Q: The target is an HTH arsR-type domain-containing protein from Pseudomonadota. Its sequence is: MRLAALAQETRLAVFRALVQAGPDGLNPGLLAETLGTAQATLSFHLKELKNAGLIQARQESRFIFYSVDFTAMNELLSFLTENCCGGDGSVCEVASS

The starting minibinder is: SPEEEADAVVGSVYFLLQDNSMMAEKQGDKKALKQIDSISTKAFEMDEDNDEDLKELRRLLKKLKKMKKKLEAKEQ

Structure prediction before any mutation:
């Protein structure tokens, strides 16, 4: 389940860093450096996020990049904010679908 | 645990691919870059939860560690 994959402090931080990197994402080396996280810990969290469908991996030349699946993220955000505040979405600033 | 060990192997492979690529590019070592391209393609296709693929990933990791030592020797 996608939400459960975000219920860990380090894993959430990994996900947020990839969101901020945008569609191009980040390679694991730069991501580990940015977060100050050991490579083994990062690899575990990336695998959990990927298995949950929240991020994707791609190879470009000899490098591996991870990026957020923004469709999946927007679906999650829409679910969480659907009918918020007693069904009045006007008080929520996130986009509704 | 076996899952944590497998994840660590994958992580080490990906980190060494990046580090070795940077060193080999700085040195103009085209032979090393060609080897790194091959290893990267193989590693990306591997499933670390599959025992045979994990064995291959360990072999690739060993090759990358040997390559790192050779590249570092040229830096000195």
């Amino acid at each position: 389940m996608r939400l459960a994959a975000l219920a860990q402090e380090t894993r959430l931080a990994v996900f947020r860093a990839l969101v901020q990197a945008g569609p191009d994402g980040l390679n694991p080396g730069l991501l580990a450096e940015t977060l100050g996280t050991a490579q083994a810990t990062l690899s575990f969290h990336l695998k959990e996020l990927k298995n949950a469908g929240l991020i994707q991996a791609r190879q470009e030349s000899r490098f591996i990049f991870y990026s957020v699946d923004f469709t999946a993220m927007n679906e999650l955000l829409s679910f969480l904010t659907e009918n918020c505040c007693g069904g009045d979405g006007s008080v929520c600033e996130v986009a509704s679908s | 645990s076996p899952e944590e060990e497998a994840d660590a192997v994958v992580g080490s492979v990906y980190f060494l691919l990046q580090d070795n690529s940077m060193m080999a590019e700085k040195q103009g070592d085209k032979k090393a870059l060609k080897q790194i391209d091959s290893i990267s393609t193989k590693a990306f296709e591997m499933d670390e939860d599959n025992d045979e693929d994990l064995k291959e990933l360990r072999r690739l990791l060993k090759k990358l560690k040997k390559m790192k030592k050779k590249l570092e020797a040229k830096e000195q």

A: Every structure and every effect on binding described here is a model's prediction, not a measurement.

Q: The first trial puts tryptophan in place of the binder's Tyr14 and histidine in place of its Ser40. Tyr14 lies against the target's Pro28 and Ile64, while Ser40 hydrogen-bonds to Gln59 and the backbone of Arg62. What happens?

A: The pair is predicted to impair binding, and the variant cannot be placed reliably on the target. Both side chains grow, so crowding is plausible, but either could be responsible.

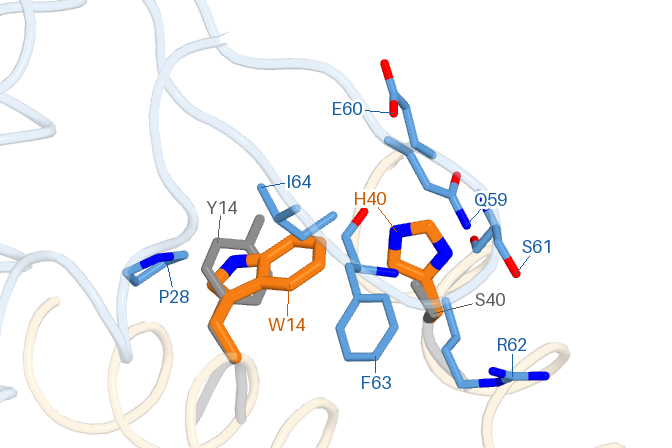
Tryptophan in place of Tyr14 and histidine in place of Ser40, overlaid on the earlier pose near target Pro28, Gln59, Arg62 and Ile64, with old side chains gray, new ones orange and target residues blue. Throughout, dashed lines are the polar contacts of just the one model drawn; the text follows the consensus of the predictions, so the two can differ.

Q: What about tyrosine in place of Asp37, which forms a salt bridge from the binder's second helix to the target's Arg62?

A: Computed binding holds about level, so the starting design remains the incumbent. Tyr37 rests against the target's Ser61 and Arg62, and the binder's Ser21 gains a hydrogen bond to that arginine. These contacts may offset the missing salt bridge.

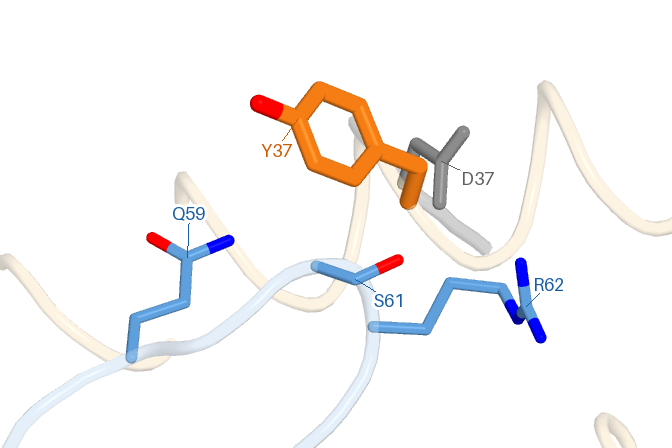
Tyrosine in place of Asp37, with target Gln59, Ser61 and Arg62.

Q: In the binder's first helix, Phe15 covers the target's Pro28, Gly29, Ala32 and Gln39. How does tyrosine in place of Phe15 fare?

A: It ranks about the same and is not kept. Tyr15 retains only the contact with Gln39, which suggests that the ring's other contacts contribute little.

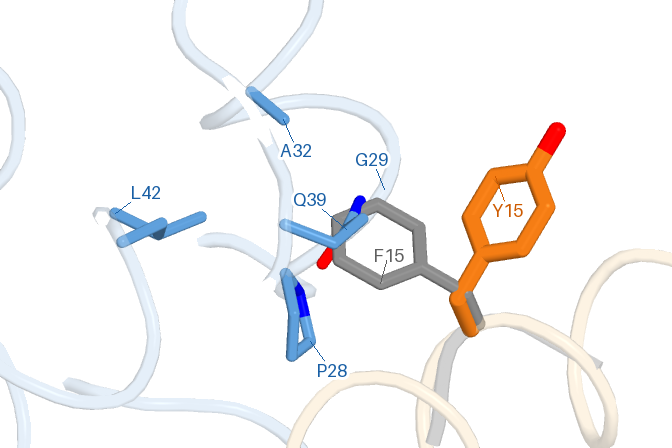
Tyrosine in place of Phe15, with target Pro28, Gly29, Ala32 and Gln39.

Q: Next come leucine in place of Gln18 and tryptophan in place of Phe44, both on the binder. Gln18 hydrogen-bonds to the target's Gly29 backbone and touches Phe63. Phe44 lies across the target's Ala57, Arg58, Gln59 and Ile64.

A: That is a predicted loss, with no dependable bound arrangement. Leucine cannot make a side-chain hydrogen bond, and tryptophan may be too large for that strand surface, but the trial cannot separate these effects.

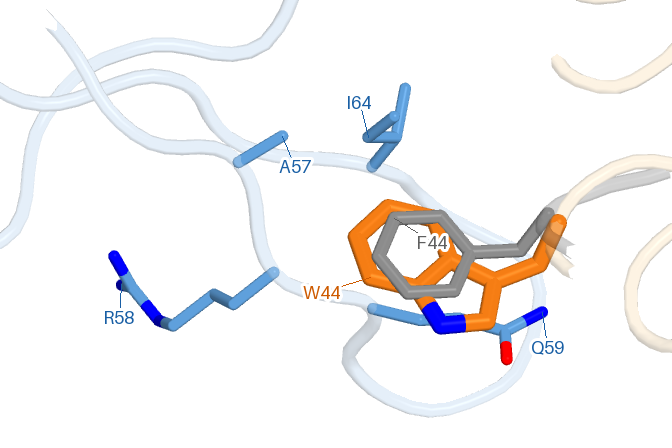
Tryptophan in place of Phe44, with target Ala57, Arg58, Gln59 and Ile64.

Q: And asparagine in place of Gln18 alone, changing the residue that reaches the target's Gly29 and Phe63?

A: Computed binding goes up, and this becomes the incumbent. Asn18 touches the target's Asn27 and Phe63 and hydrogen-bonds to the backbone of Ile64 instead of Gly29. The amide is the same but sits one carbon closer to the helix, apparently a better distance for pairing with the target's strand. The binder's Asp7 also loses contact with the target's Phe44.

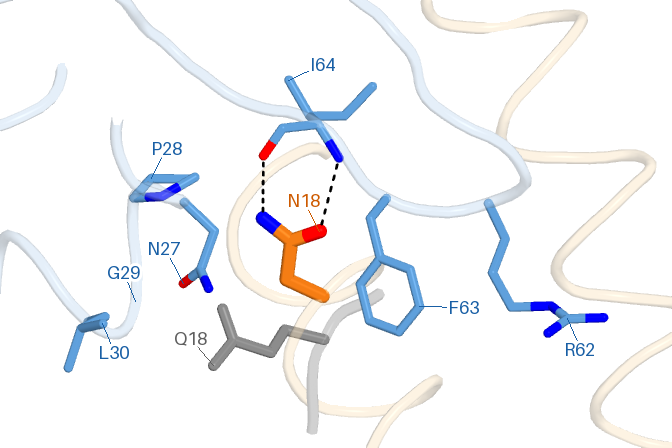
Asparagine in place of Gln18, with target Asn27, Gly29, Phe63 and Ile64.

Q: In this incumbent, the binder's Phe15 touches the target's Gly29 and Gln39. What does glutamine in place of Phe15 do?

A: The ranking is essentially unchanged, and phenylalanine stays. Gln15 meets only Gln39, as tyrosine does, so this position does not seem to need an aromatic ring.

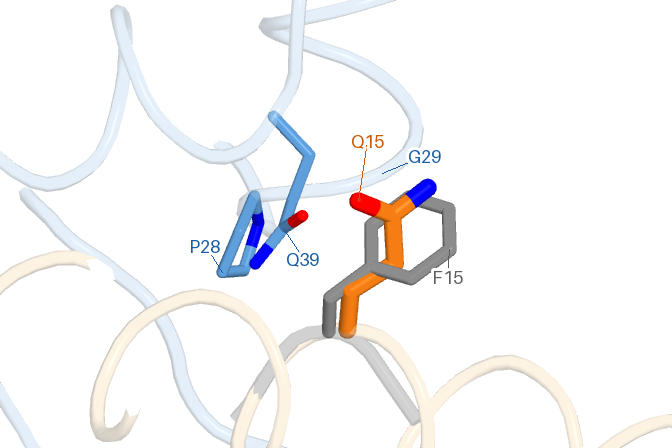
Glutamine in place of Phe15, with target Pro28, Gly29 and Gln39.

Q: Now the binder takes alanine in place of Asp7, which has a salt bridge to the target's Lys47, and threonine in place of Met22, which only grazes the target's Phe63.

A: The predicted gain is large, and both mutations carry forward. Ala7 nestles against the target's Phe44 and Lys47, while Thr22 remains marginal to the interface. A small, helix-favoring, nonpolar residue may suit that aromatic neighbor better than a carboxylate does. Neither mutation can be credited alone, but that salt bridge is evidently dispensable in this pairing.

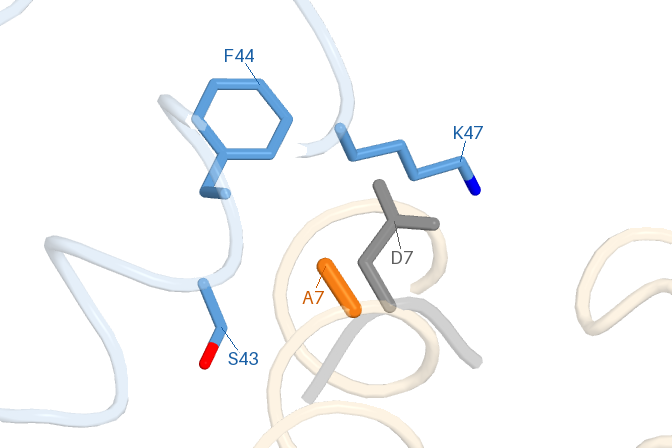
Alanine in place of Asp7, with target Ser43, Phe44 and Lys47.

Q: The binder's Asp49, in a loop, also forms a salt bridge with the target's Lys47. What follows from serine in place of Asp49?

A: Computed binding goes down, so aspartate stays. Ser49 makes no lasting contact with the target. Being short and uncharged, it presumably cannot replace the attraction to the lysine.

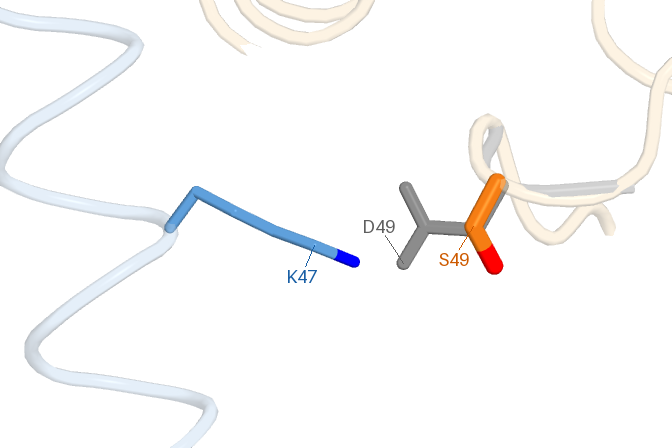
Serine in place of Asp49, with target Lys47.

Q: Near the binder's N-terminus, Glu3 only brushes the target's Phe44 and Lys47. How about phenylalanine in place of Glu3?

A: It is predicted to improve binding and joins the incumbent. Phe3 lies against the target's Phe44, Lys47 and Glu48, although the binder's Ala7 loses touch with that phenylalanine. The new ring probably covers both the aromatic side chain and the nonpolar stems of the charged residues. It also removes a negative charge near the target's Glu48.

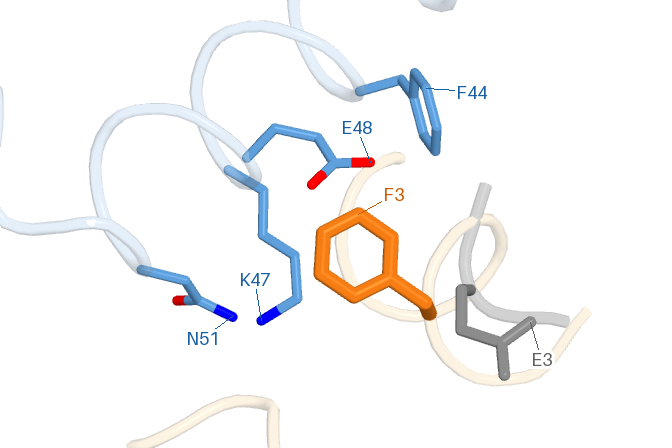
Phenylalanine in place of Glu3, with target Phe44, Lys47, Glu48 and Asn51.

Q: The next trial combines arginine in place of the binder's Glu4, which touches the target's Phe44, with aspartate in place of Thr41, which hydrogen-bonds to the target's Gln59.

A: The variant ranks higher, and both are kept. Arg4 and Asp41 have the same partners as their predecessors, and the binder's own Phe44 picks up a contact with the target's Ile64. Arginine can interact favorably with an aromatic face, and aspartate accepts hydrogen bonds well. Either could help, though the contacts do not settle which.

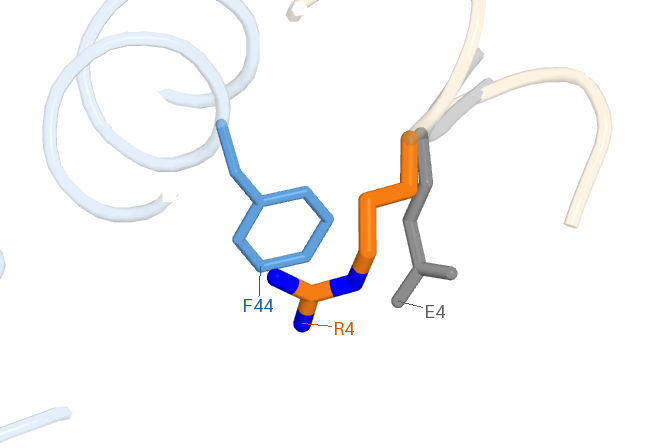
Arginine in place of Glu4, with target Phe44.

Q: The binder's Asn18 sits by the target's Asn27 and Phe63 and bonds to the Ile64 backbone. What comes of tyrosine in place of Asn18?

A: A predicted loss, which leaves asparagine in the incumbent. Tyr18 still touches Asn27 and Phe63, but the hydrogen bond disappears, and the binder's Glu25 loses contact with Phe63. Together with the glutamine comparison, this suggests that a short amide reaching the Ile64 backbone matters more than bulk.

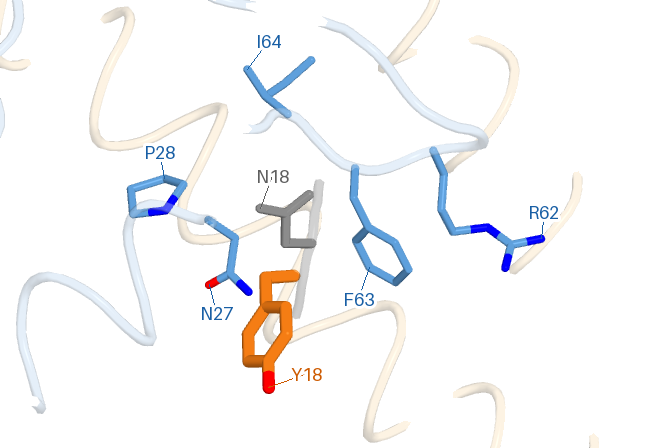
Tyrosine in place of Asn18, with target Asn27, Phe63 and Ile64.

Q: What about leucine in place of Ser21, a binder residue lying against the target's Arg62 and Phe63?

A: Computed binding falls sharply, and serine stays. Leu21 has the same neighbors, but the binder's Glu25 loses its salt bridge to Arg62 and its contact with Phe63. The binder's Asn18 leaves the target's Asn27, while it and Leu17 settle against the target's Ile64. The larger side chain seems to push a snug region out of alignment.

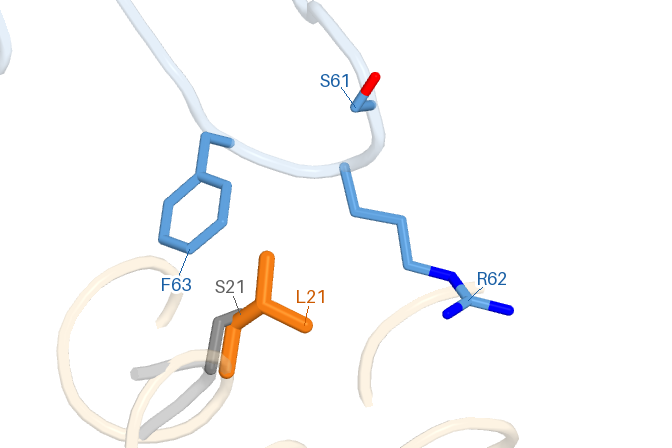
Leucine in place of Ser21, with target Ser61, Arg62 and Phe63.

Q: Back at the binder's salt bridge from position 37 to the target's Arg62, what does proline in place of Asp37 do?

A: It ranks far lower and is dropped, with no trustworthy model of the complex. Since tyrosine is tolerated here in the starting design, losing the charge is unlikely to be the whole cause. Proline lacks a backbone hydrogen-bond donor and probably distorts the helix that supports several contacts with Arg62.

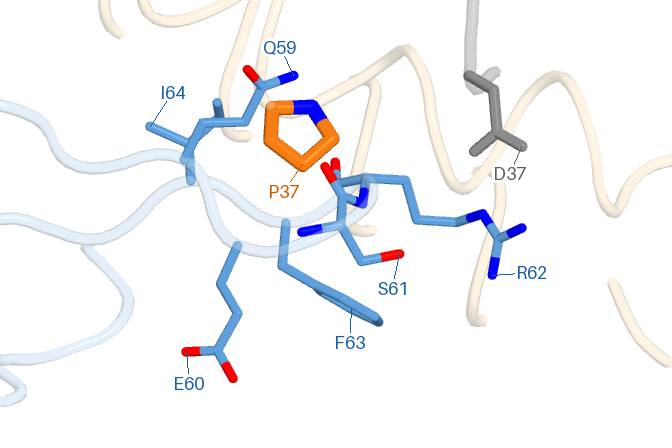
Proline in place of Asp37, overlaid on the earlier pose near target Gln59, Ser61 and Arg62.

Q: The binder's Leu17 has only glancing contact with the target's Arg62 and Ile64. How does glutamate in place of Leu17 turn out?

A: It is predicted to impair binding severely, and leucine stays. The variant's position on the target becomes uncertain. Such light contacts do not explain this, but glutamate may bury a charge at the interface or disturb the binder's own core.

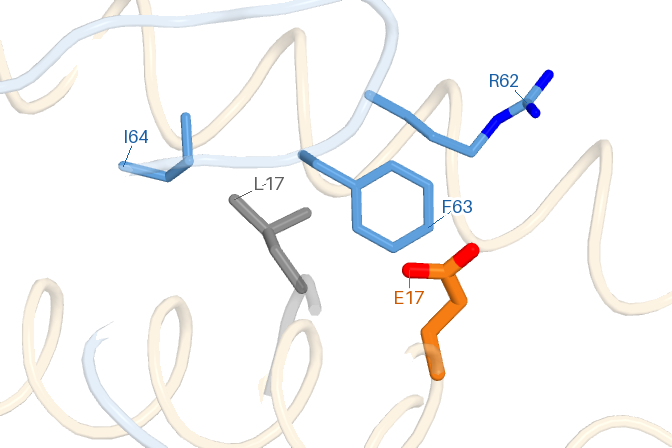
Glutamate in place of Leu17, overlaid on the earlier pose near target Arg62, Phe63 and Ile64.

Q: Now the binder gets glycine in place of Ala8, which skims the target's Ser43, and phenylalanine in place of Leu33, which leans on the target's Arg62.

A: Computed binding goes down, and neither is kept. Both new residues have the same neighbors as before, but the binder's Glu25 loses its salt bridge to Arg62. The ring might displace the arginine, or glycine might loosen the first helix.

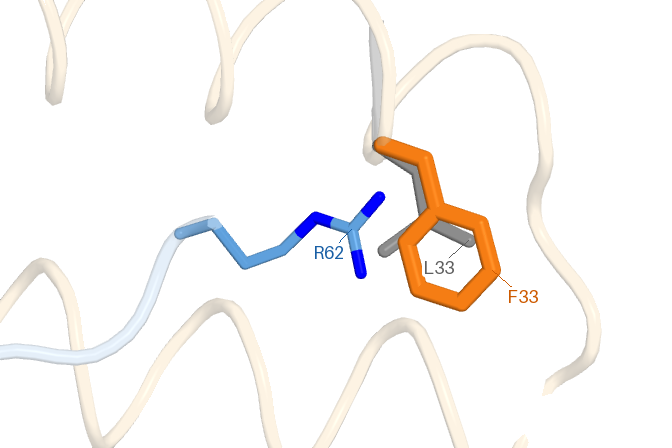
Phenylalanine in place of Leu33, with target Arg62.

Q: What of isoleucine in place of Phe3, with serine in place of Asp41? The binder's Phe3 covers the target's Phe44, Lys47 and Glu48, and its Asp41 hydrogen-bonds to the target's Gln59.

A: The pair ranks lower, so the incumbent stands. Ile3 reaches only Lys47, and Ser41 hardly meets Gln59. Reduced nonpolar coverage and the missing hydrogen bond could each contribute, in unknown proportions.

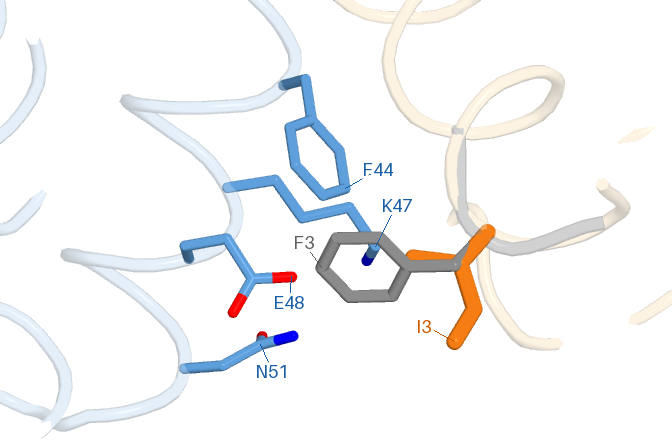
Isoleucine in place of Phe3, with target Phe44, Lys47, Glu48 and Asn51.

Q: And glutamine in place of the binder's Phe44, which spans the target's Ala57, Arg58, Gln59 and Ile64?

A: This is predicted to impair binding and is not adopted. Gln44 retains only Gln59, and the binder's Ser40 loses its hold on the target's Arg62. Other contacts shift too, with the binder's Tyr14 reaching the target's Ala57 and its Leu17 and Asn18 lying against Ile64. The flat, nonpolar ring probably seats the second helix on the target's strands in a way a flexible amide cannot.

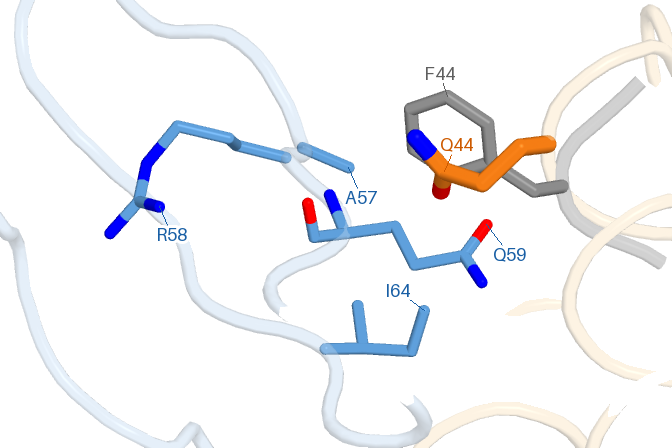
Glutamine in place of Phe44, with target Ala57, Arg58, Gln59 and Ile64.

Q: Which design is best overall?

A: The incumbent carrying Phe3, Arg4, Ala7, Asn18, Thr22 and Asp41. It ranks far higher than the starting design, and its interface is modelled with confidence. Its sequence is: SPFREAAAVVGSVYFLLNDNSTMAEKQGDKKALKQIDSISDKAFEMDEDNDEDLKELRRLLKKLKKMKKKLEAKEQ

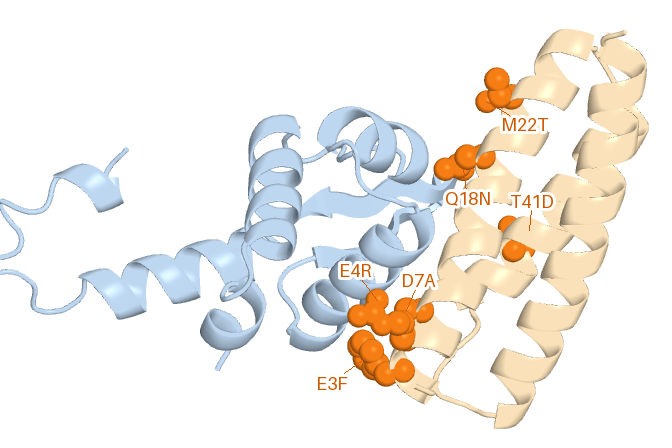
The final complex, with the target pale blue, the binder pale orange and side chains that differ from the start as orange spheres.

Q: What does this target want from a binder?

A: Along the target's helix bearing Phe44, Lys47 and Glu48, the predictions favor an aromatic ring at binder position 3 and an acidic residue at 49 to pair with the lysine, alongside the binder's own Glu48. Ala7 and Arg4 fit there too, although each is supported only together with a second mutation.

On the target's strands, they favor a short amide at binder position 18 for the Ile64 backbone, phenylalanine at 44 over Ala57 to Gln59, and hydrogen-bonding residues at 40 and 41 for Gln59. The target's Arg62 is surrounded by the binder's Ser21, Glu25, Leu33, Ile36, Asp37 and Ser40, and this cluster seems to need a small residue at 21. Position 15 is forgiving, and 37 tolerates tyrosine.

The predictions argue against bulk at binder positions 18 and 21, a negative charge at 17, proline at 37, glutamine at 44 and removing the charge at 49. Enlarging 14 and 40 together also fares poorly, and changes that break the salt bridge from the binder's Glu25 to the target's Arg62 come with lower predicted binding.